Mutating an antibody Fv against a cupin domain protein

A phenylalanine on one of the target's strands sits at the heart of this site, with three aromatic side chains of the starting antibody gathered around it. The target is a cupin type-2 domain-containing protein from Desulfobacteraceae bacterium 4484_190.2. All structures and outcomes here are computed, and none is measured.

Target: MSGFKVIKKKEARIFFEGKEMCREYVTTDKITFGTSRLFPGEEGAVDPGHSEAHEVFFVVRGKAVMTNENGLFVELEEGDALLVAENVPHKIINISSEITVLSWSCAPKP

Starting Fv: VH: QVQLVQSGAEVKKPGASVKVSCKASGYTFTFSFLSWVRQAPGQGLEWMGVIYSVDDTEYAQKLQGRVTMTTDTSTSTAYMELRSLRSDDTAVYYCARYRGQKWDVWGQGTTVTVSS VL: DIQMTQSPSSLSASVGDRVTITCRASEDIFKNLSWYQQKPGKAPKLLIYAADKLETGVPSRFSGSGSGTDFTLTISSLQPEDFATYYCQQQFRGYTFGQGTKLEIK

Computed backbone of the complex, before any changes:
């Protein structure tokens, strides 16, 4: 391994969390990284959170709400980042009229 | 009314290619995925692939290298091309809309017969 | 690919019977499972999605259950129009179908 490793889109594993289309590019002991896509008005499944990891979301395109379903929610616009602390449940909702794309990363691997 | 209408039946020889079309109407084409499934005579359903967007597709492992799925968003039409046909590719080929965890709308099916 | 194994391969039952068909995934697929009904010469029809959610217009005698690797389709009181082949399909990673269960009405 040259110390750089390119992961092509076609190599990344696709899986679904509710209506959220996830694409996982990186999974190591130290970090995960992937993307999520939601059609207008759709929402993902509730992620219960991670006991030993922080998670960062970044809005690549569109607009979203992140909510814990207990009254906490934040609105995220294109270019915004959100830090999610350990053990915080969360769900993404696309509140835009276009496709919303986010990237996500957990550190360390949950 | 949400509809998927497929192209007509095809008869092909081994080694040829086939391209089946699936025209969508009654919904926003780009806010859904489109899937392809085939069914050989007397057999079960076999997933072939899903088109997530232009140039973003996932194919069943068995078909890697022989299948190409494309879309034309200006005509709301999806295409499935299967190359290097064999007799065991004889099947009914279906397209299906995939949105909201559902494959809820299916095309009428296209019979492809591969015979020497 | 994730393998899906249906049981039984075929089944005969009488009108009014309770019918159960099972589906096992080769790995955890959470609730990413759908059930379809297919009659001869027709495209499949969606019955259940997300393991246990009934599609609009599907009679309430159909129900789904399970999560993880083991899933069940139940028809609570079999009707003559339920003669068909039933398929499960996982949608977690890839979109693999089970081999099908042919239901015959006695």
């Amino acid at each position: 391994m040259s110390g750089f490793k390119v992961i092509k889109k076609k190599e990344a594993r696709i899986f679904f969390e509710g209506k959220e289309m996830c694409r996982e590019y990186v999974t190591t002991d130290k970090i995960t990284f992937g993307t999520s896509r939601l059609f207008p008005g759709e929402e993902g499944a509730v992620d219960p959170g991670h006991s030993e990891a922080h998670e960062v979301f970044f809005v690549v395109r569109g607009k979203a709400v992140m909510t814990n379903e207990n009254g906490l929610f934040v609105e995220l616009e294109e270019g915004d980042a959100l830090l999610v602390a350990e053990n915080v449940p969360h769900k993404i909702i696309n509140i835009s009229s276009e496709i919303t794309v986010l990237s996500w990363s957990c550190a360390p691997k949950p | 009314q949400v509809q998927l209408v497929q192209s007509g039946a095809e008869v092909k020889k081994p080694g040829a290619s086939v391209k089946v079309s699936c025209k969508a109407s009654g919904y926003t084409f780009t806010f859904s995925f489109l899937s392809w499934v085939r069914q050989a005579p007397g057999q079960g359903l076999e997933w072939m692939g899903v088109i997530y967007s232009v140039d973003d597709t996932e194919y069943a492992q068995k078909l890697q290298g022989r299948v190409t799925m494309t879309t034309d968003t200006s005509t709301s039409t999806a295409y499935m091309e299967l190359r290097s046909l064999r007799s065991d590719d004889t099947a009914v080929y279906y397209c299906a809309r995939y949105r909201g965890q559902k494959w809820d709308v299916w095309g009428q099916g296209t019979t492809v017969t591969v015979s020497s | 690919d994730i393998q899906m194994t249906q049981s039984p391969s075929s089944l005969s039952a009488s009108v009014g019977d309770r019918v159960t068909i099972t589906c096992r995934a080769s790995e955890d697929i959470f609730k990413n499972l759908s059930w379809y009904q297919q009659k001869p010469g027709k495209a499949p029809k969606l019955l259940i999605y997300a393991a246990d959610k009934l599609e609009t217009g599907v009679p309430s005698r159909f129900s789904g259950s399970g999560s993880g690797t083991d899933f069940t389709l139940t028809i609570s009181s079999l009707q003559p129009e339920d003669f068909a082949t039933y398929y499960c399909q996982q949608q977690f990673r890839g979109y693999t179908f089970g081999q099908g269960t042919k239901l015959e009405i006695k």

Antibody residues carry H: or L: for the heavy or light chain and are numbered sequentially along each; target residues have no prefix. The central phenylalanine is Phe16. Each trial is compared with the template, the best design so far.

Trial 1 puts leucine in place of H:Gly100, which grazes Lys19 and Glu42, and aspartate in place of L:Asn32, which grazes Phe16. Predicted binding is greatly reduced, and no reliable pose emerges. Leucine may crowd the CDR-H3 loop, or a charge may be unwelcome beside Phe16.

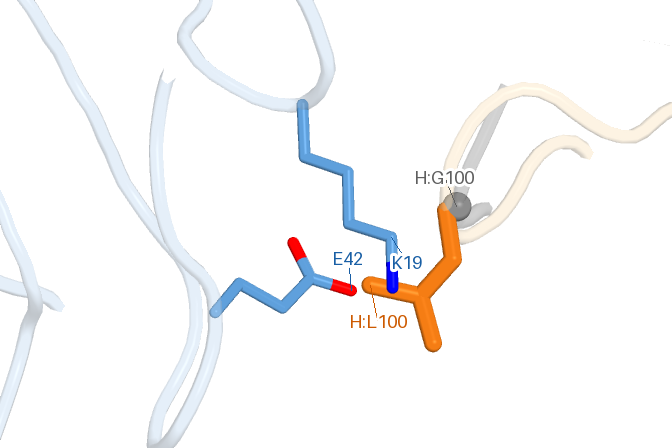
Leucine in place of H:Gly100 near Lys19 and Glu42, with the old residue gray, the new orange and the target blue. Here and below, any dashes link polar atoms that lie close in one sampled model; only those that persist from model to model count as bonds in the text.

Trial 2 tests glutamine in place of H:Arg99 and alanine in place of H:Gly100. The arginine rests on Phe39, hydrogen-bonds to the Pro40 backbone and forms a salt bridge with Glu42. Predicted affinity is far lower, with the pose uncertain. Losing the charge pair is a plausible cause, though alanine may contribute.

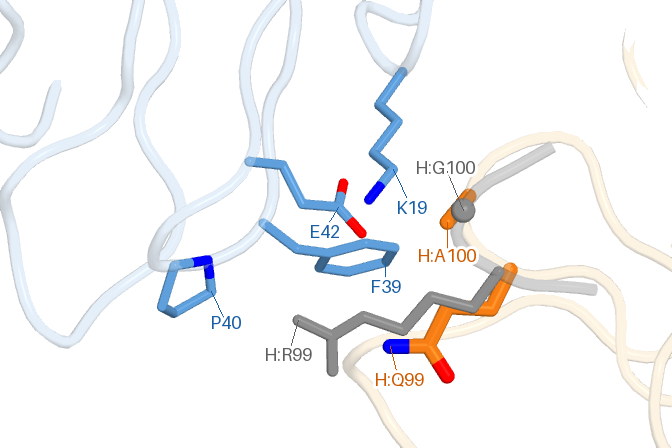
Glutamine at H:99 and alanine at H:100, with Lys19, Phe39, Pro40 and Glu42.

Trial 3, in CDR-L3, puts tyrosine in place of L:Phe92, which lies against Phe15, and glutamate in place of L:Arg93, which presses on the like-charged Arg13. Predicted binding is improved, and both mutations enter the template. L:Tyr92 contacts Phe15 and Phe16, hydrogen-bonds to Arg13 and makes a backbone-to-backbone hydrogen bond with Phe16. L:Glu93 forms a salt bridge with Arg13. Turning repulsion into attraction probably helps, but its share cannot be separated from the tyrosine's.

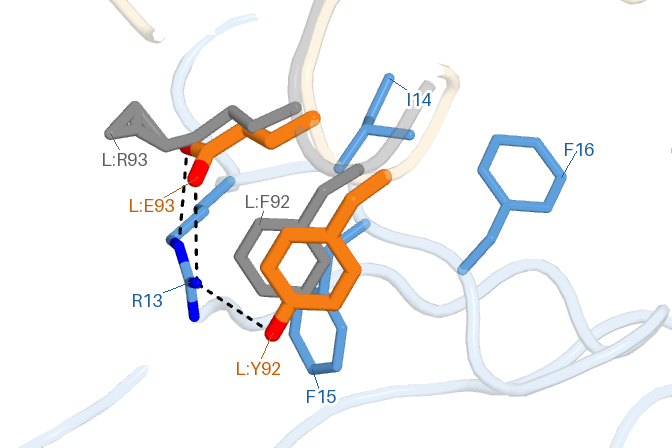
Tyrosine at L:92 and glutamate at L:93, with Arg13, Phe15 and Phe16.

Trial 4 has tyrosine in place of H:Phe33, which sits against Phe16, Met21 and Phe39, and tyrosine in place of H:Asp56, the salt-bridge partner of Lys9 and Arg23. The modelled interaction gets much weaker, leaving no dependable pose. The likelier cause is the lost aspartate, since a neutral ring cannot balance two positive charges.

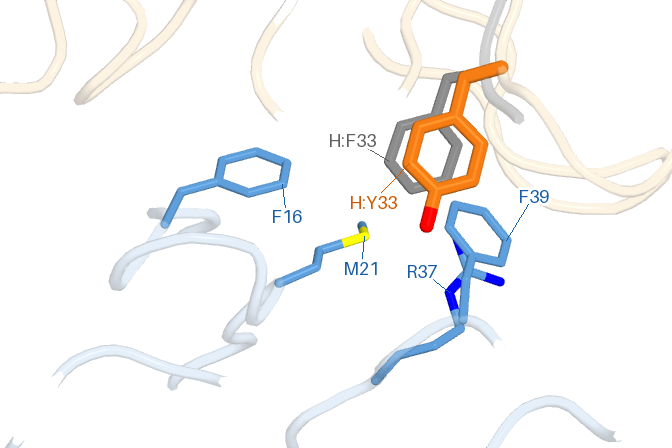
Tyrosine at H:33, with Phe16, Met21, Arg37 and Phe39.

Trial 5 puts leucine in place of H:Phe31, which covers Phe39, Pro40 and Ile99, and arginine in place of H:Ser53, which brushes Arg37. The predicted effect is strongly negative. The new contacts are uncertain, but a long cation beside Arg37 could bring both crowding and repulsion.

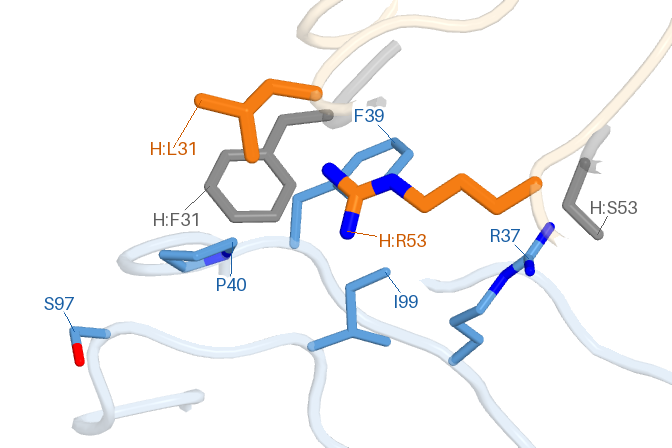
Leucine at H:31 and arginine at H:53, with Arg37, Phe39, Pro40 and Ile99.

Trial 6 tests tyrosine in place of H:Arg99, which engages Phe39 and Glu42, and methionine in place of L:Tyr92, which engages Arg13, Phe15 and Phe16. The pair is predicted to destabilize the complex severely. Both new residues only skim the target, and L:Tyr95 loses its packing against Phe16 while H:Tyr52 picks up contact there. The missing salt bridge and hydrogen bonds probably explain the drop.

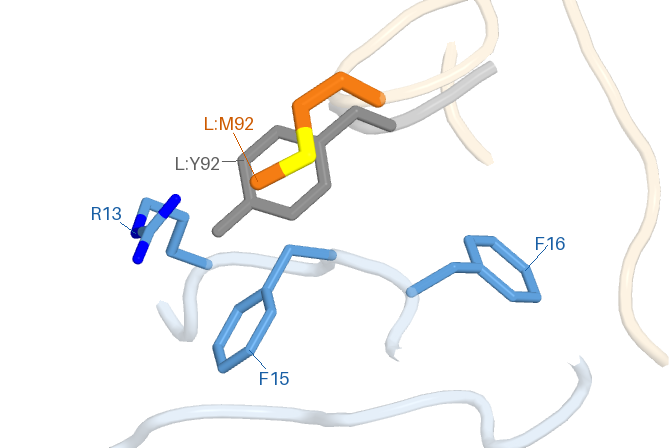
Methionine at L:92, with Arg13, Phe15 and Phe16.

Trial 7 combines histidine in place of H:Tyr52, which leans on Ile14 and Met21, with glutamine in place of H:Arg99, the partner of Glu42. Predicted affinity is much lower, and the pose is unresolved. Histidine offers less nonpolar surface and glutamine lacks the charge, so either could be responsible.

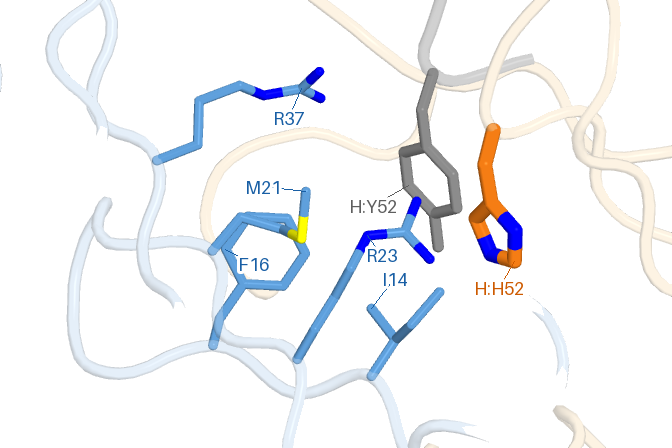
Histidine at H:52, with Ile14, Phe16 and Met21.

Trial 8 puts tryptophan in place of L:Asn32, at the fringe of Phe16 and Gly18, and aspartate in place of L:Glu93, paired with Arg13. Predicted binding is sharply reduced, without a trustworthy pose. The indole may be too large, or the shorter acid may reach Arg13 poorly.

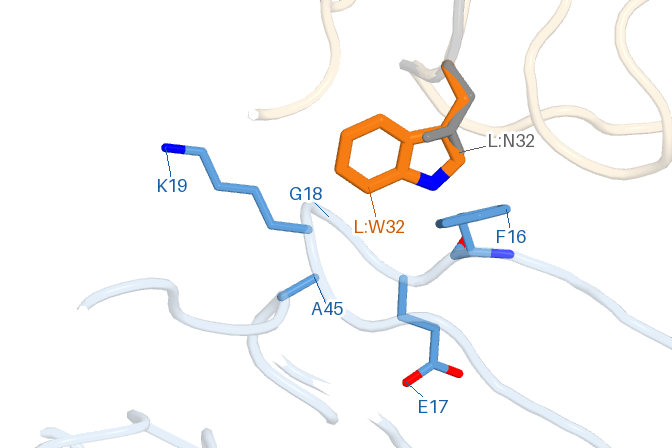
Tryptophan at L:32, with Phe16, Glu17, Gly18 and Lys19.

Trial 9 has lysine in place of H:Ser53 and aspartate in place of H:Glu58, CDR-H2 residues in light contact with Arg37 and Ile14 respectively. The modelled interaction gets far weaker and has no settled geometry. A larger, positive residue near Arg37 is again a suspect, although it is not tested alone.

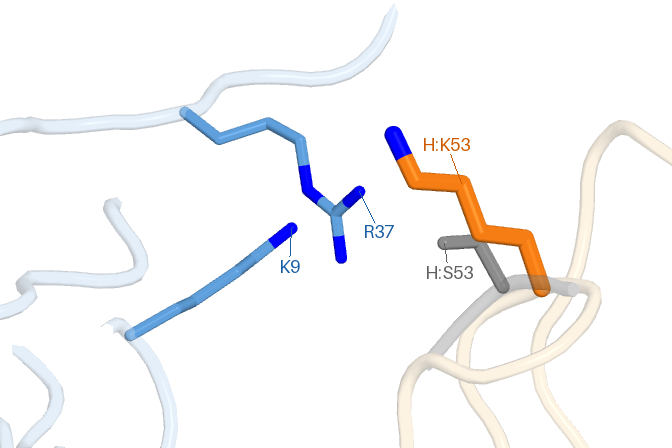
Lysine at H:53, with Lys9 and Arg37.

Trial 10 puts aspartate in place of H:Phe33, on Phe16, Met21 and Phe39, and tyrosine in place of H:Gln101, on Gly18 and Lys19. The predicted effect is negative. H:Tyr101 keeps the same partners, while H:Asp33 retains Phe39 and forms a salt bridge with Arg37 but gives up Phe16 and Met21. Nearby, H:Ser53 now meets Phe39, and Phe16 gains H:Tyr52 but loses L:Tyr95. The new charge pair apparently fails to repay the lost hydrophobic packing.

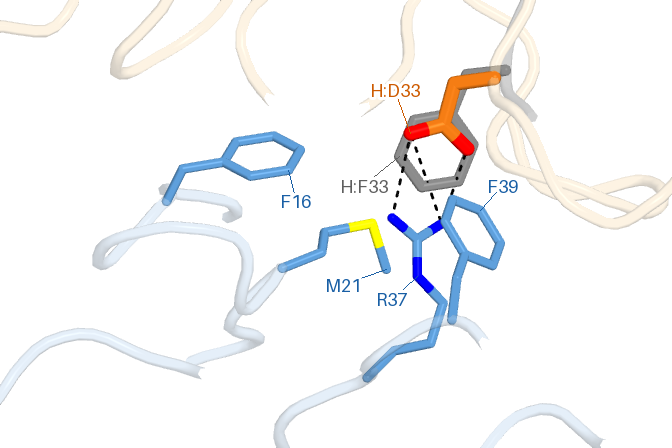
Aspartate at H:33, with Phe16, Met21, Arg37 and Phe39.

Trial 11 tests aspartate in place of H:Phe31, over Phe39, Pro40 and Ile99, and leucine in place of H:Tyr52, against Ile14 and Met21. Predicted affinity is far lower, and the Fv cannot be placed reliably. Burying a carboxylate on a nonpolar patch is probably costly, as may be the loss of the tyrosine ring.

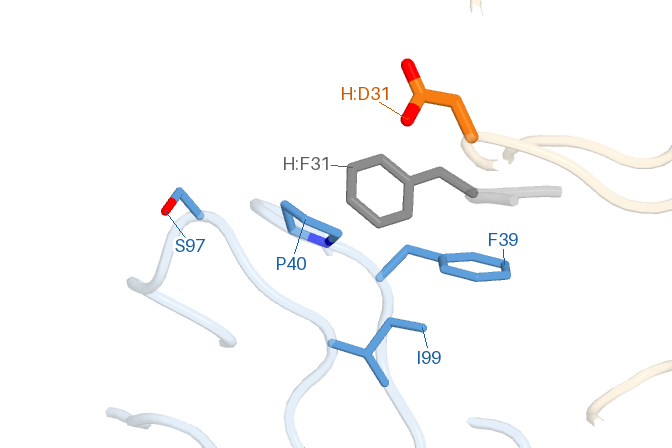
Aspartate at H:31, with Phe39, Pro40 and Ile99.

Trial 12 puts arginine in place of both H:Tyr52, on Ile14 and Met21, and H:Gly100, close to Lys19 and Glu42. This is predicted to destabilize the complex greatly, and no clear pose remains. The first arginine presumably suits its nonpolar neighbours badly, and the second may lack room.

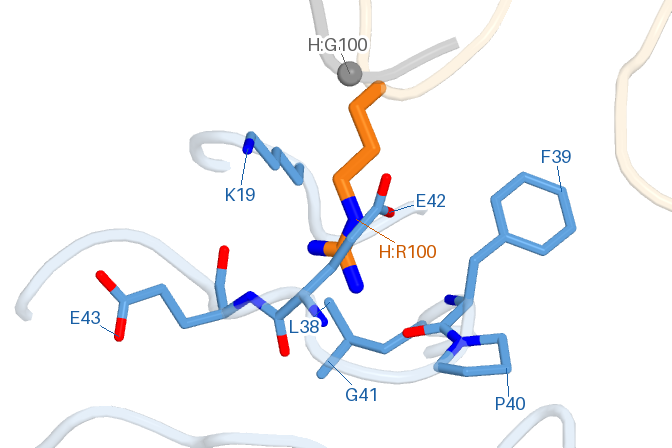
Arginine at H:100, with Lys19, Phe39 and Glu42.

Trial 13 has tyrosine in place of both H:Phe31, on the Phe39 patch, and H:Ser53, beside Arg37. Predicted binding is heavily reduced, with the contacts undetermined. A ring may not fit where serine does, or the added hydroxyl at H:31 may be buried without a partner.

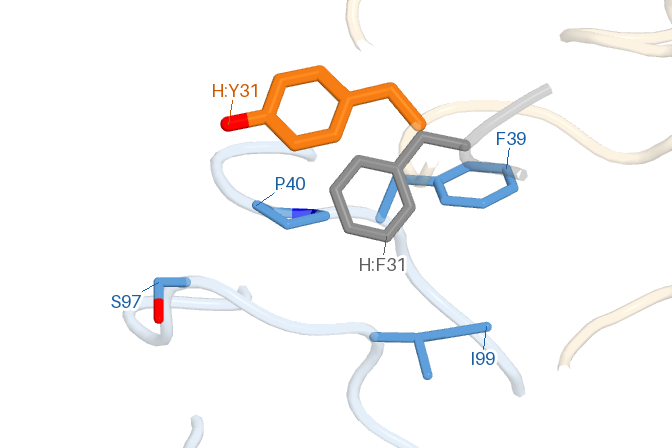
Tyrosine at H:31, with Phe39, Pro40 and Ile99.

Trial 14 puts arginine in place of H:Asp56, paired with Lys9 and Arg23, and serine in place of H:Arg99, paired with Glu42. The predicted effect is large and negative, with no credible pose. Neither replacement can make the old salt bridges, and the new arginine is probably repelled as well.

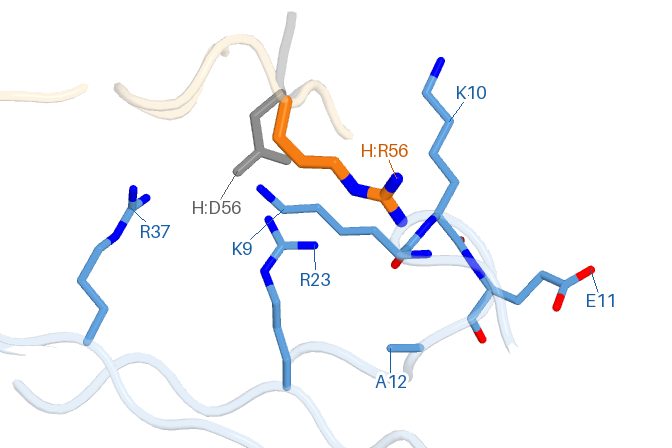
Arginine at H:56, with Lys9, Arg23 and Arg37.

Trial 15, in CDR-H1, tests alanine in place of H:Ser32, which grazes Phe39, and tyrosine in place of H:Phe33, on Phe16, Met21 and Phe39. The modelled interaction gets stronger, and both mutations join the template. Their partners stay the same, so the contacts do not explain the gain. Tyrosine's acceptance here suggests that the H:Asp56 mutation is the problem in trial 4.

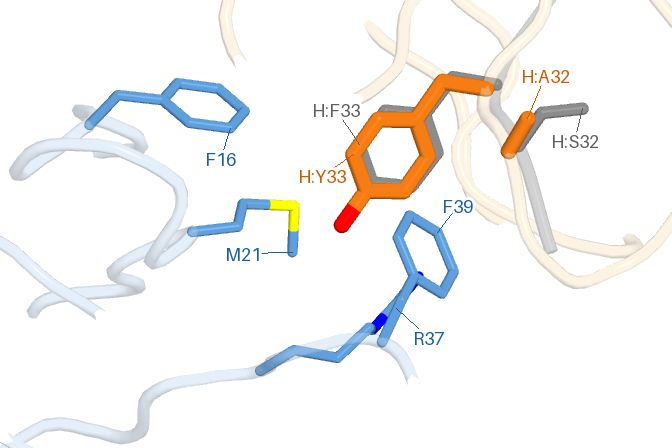
Alanine at H:32 and tyrosine at H:33, with Phe16, Met21, Arg37 and Phe39.

Trial 16 puts valine in place of H:Thr57, which has no lasting target contact, and proline in place of H:Glu58, which brushes Ile14. Predicted affinity is lower. Contacts at both positions are unchanged, but L:Tyr95 loses its packing with Phe16. Proline might distort the backbone and act indirectly.

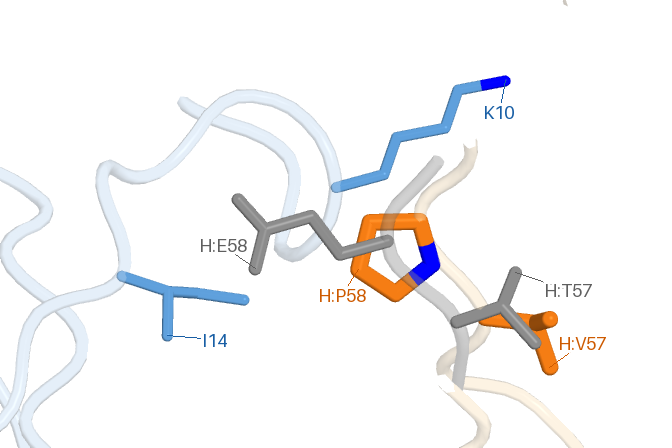
Valine at H:57 and proline at H:58, with Lys10 and Ile14.

Trial 17 combines tyrosine in place of H:Asp56, the partner of Lys9 and Arg23, with leucine in place of L:Asn32, near Phe16 and Gly18. Predicted binding is greatly reduced, and the pose is indeterminate. Removing the acid is again the likely cause, though leucine may add to it.

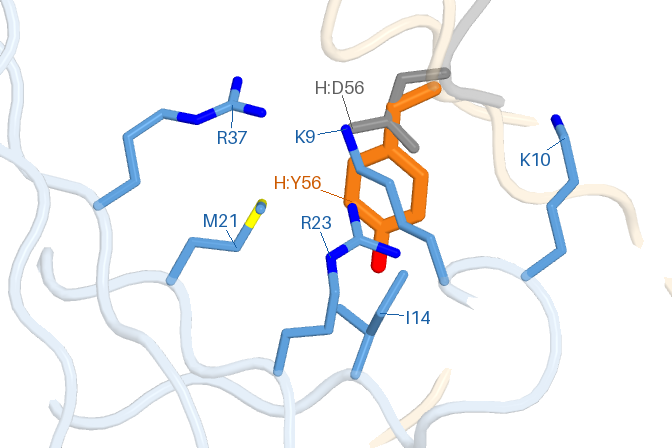
Tyrosine at H:56, with Lys9, Arg23 and Arg37.

Trial 18 puts leucine in place of H:Phe31, on Phe39, Pro40 and Ile99, and phenylalanine in place of L:Tyr95, on Phe16. The pair is predicted to stabilize the complex, and both are kept. The contacts persist and offer no clear explanation; leucine may fit more snugly, or shedding a hydroxyl may ease burial. The result points to the arginine at H:53 as the likely liability in trial 5.

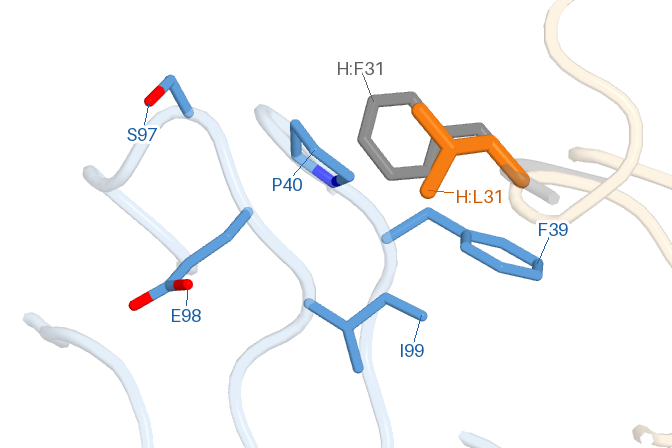
Leucine at H:31, with Phe39, Pro40 and Ile99.

The best design overall comes from trial 18 and carries H:Leu31, H:Ala32, H:Tyr33, L:Tyr92, L:Glu93 and L:Phe95. Its predicted binding is greatly improved over the start, and its interface is modelled with confidence.

Final Fv: VH: QVQLVQSGAEVKKPGASVKVSCKASGYTFTLAYLSWVRQAPGQGLEWMGVIYSVDDTEYAQKLQGRVTMTTDTSTSTAYMELRSLRSDDTAVYYCARYRGQKWDVWGQGTTVTVSS VL: DIQMTQSPSSLSASVGDRVTITCRASEDIFKNLSWYQQKPGKAPKLLIYAADKLETGVPSRFSGSGSGTDFTLTISSLQPEDFATYYCQQQYEGFTFGQGTKLEIK

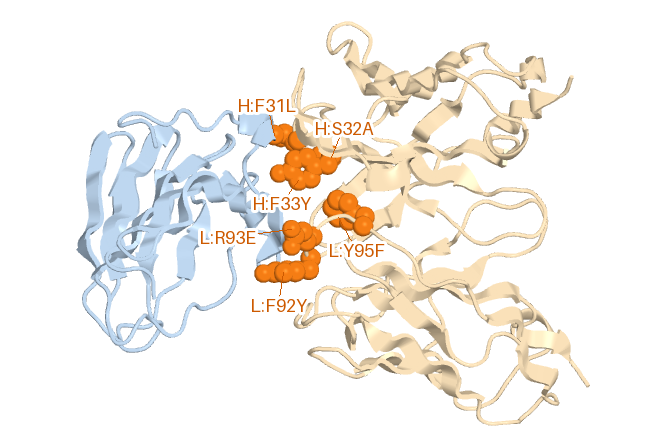
The whole final complex, with the target pale blue, the antibody pale orange and side chains that differ from the start as orange spheres.

The predictions favor a hydrophobic centre bordered by complementary charges, although paired mutations leave individual roles inferred. Aromatic rings at H:33, H:52, H:98, L:92 and L:95 surround Phe16, with tyrosine at L:92 adding hydrogen bonds, while leucine or phenylalanine at H:31 covers Phe39, Pro40 and Ile99. Around these, the favored charges are aspartate at H:56 for Lys9 and Arg23, arginine at H:99 for Glu42, and glutamate at L:93 for Arg13. The predictions argue against breaking those pairs, putting charge on the nonpolar patches, or enlarging H:Ser53, H:Gly100 or L:Asn32, where sparse contact need not mean spare room.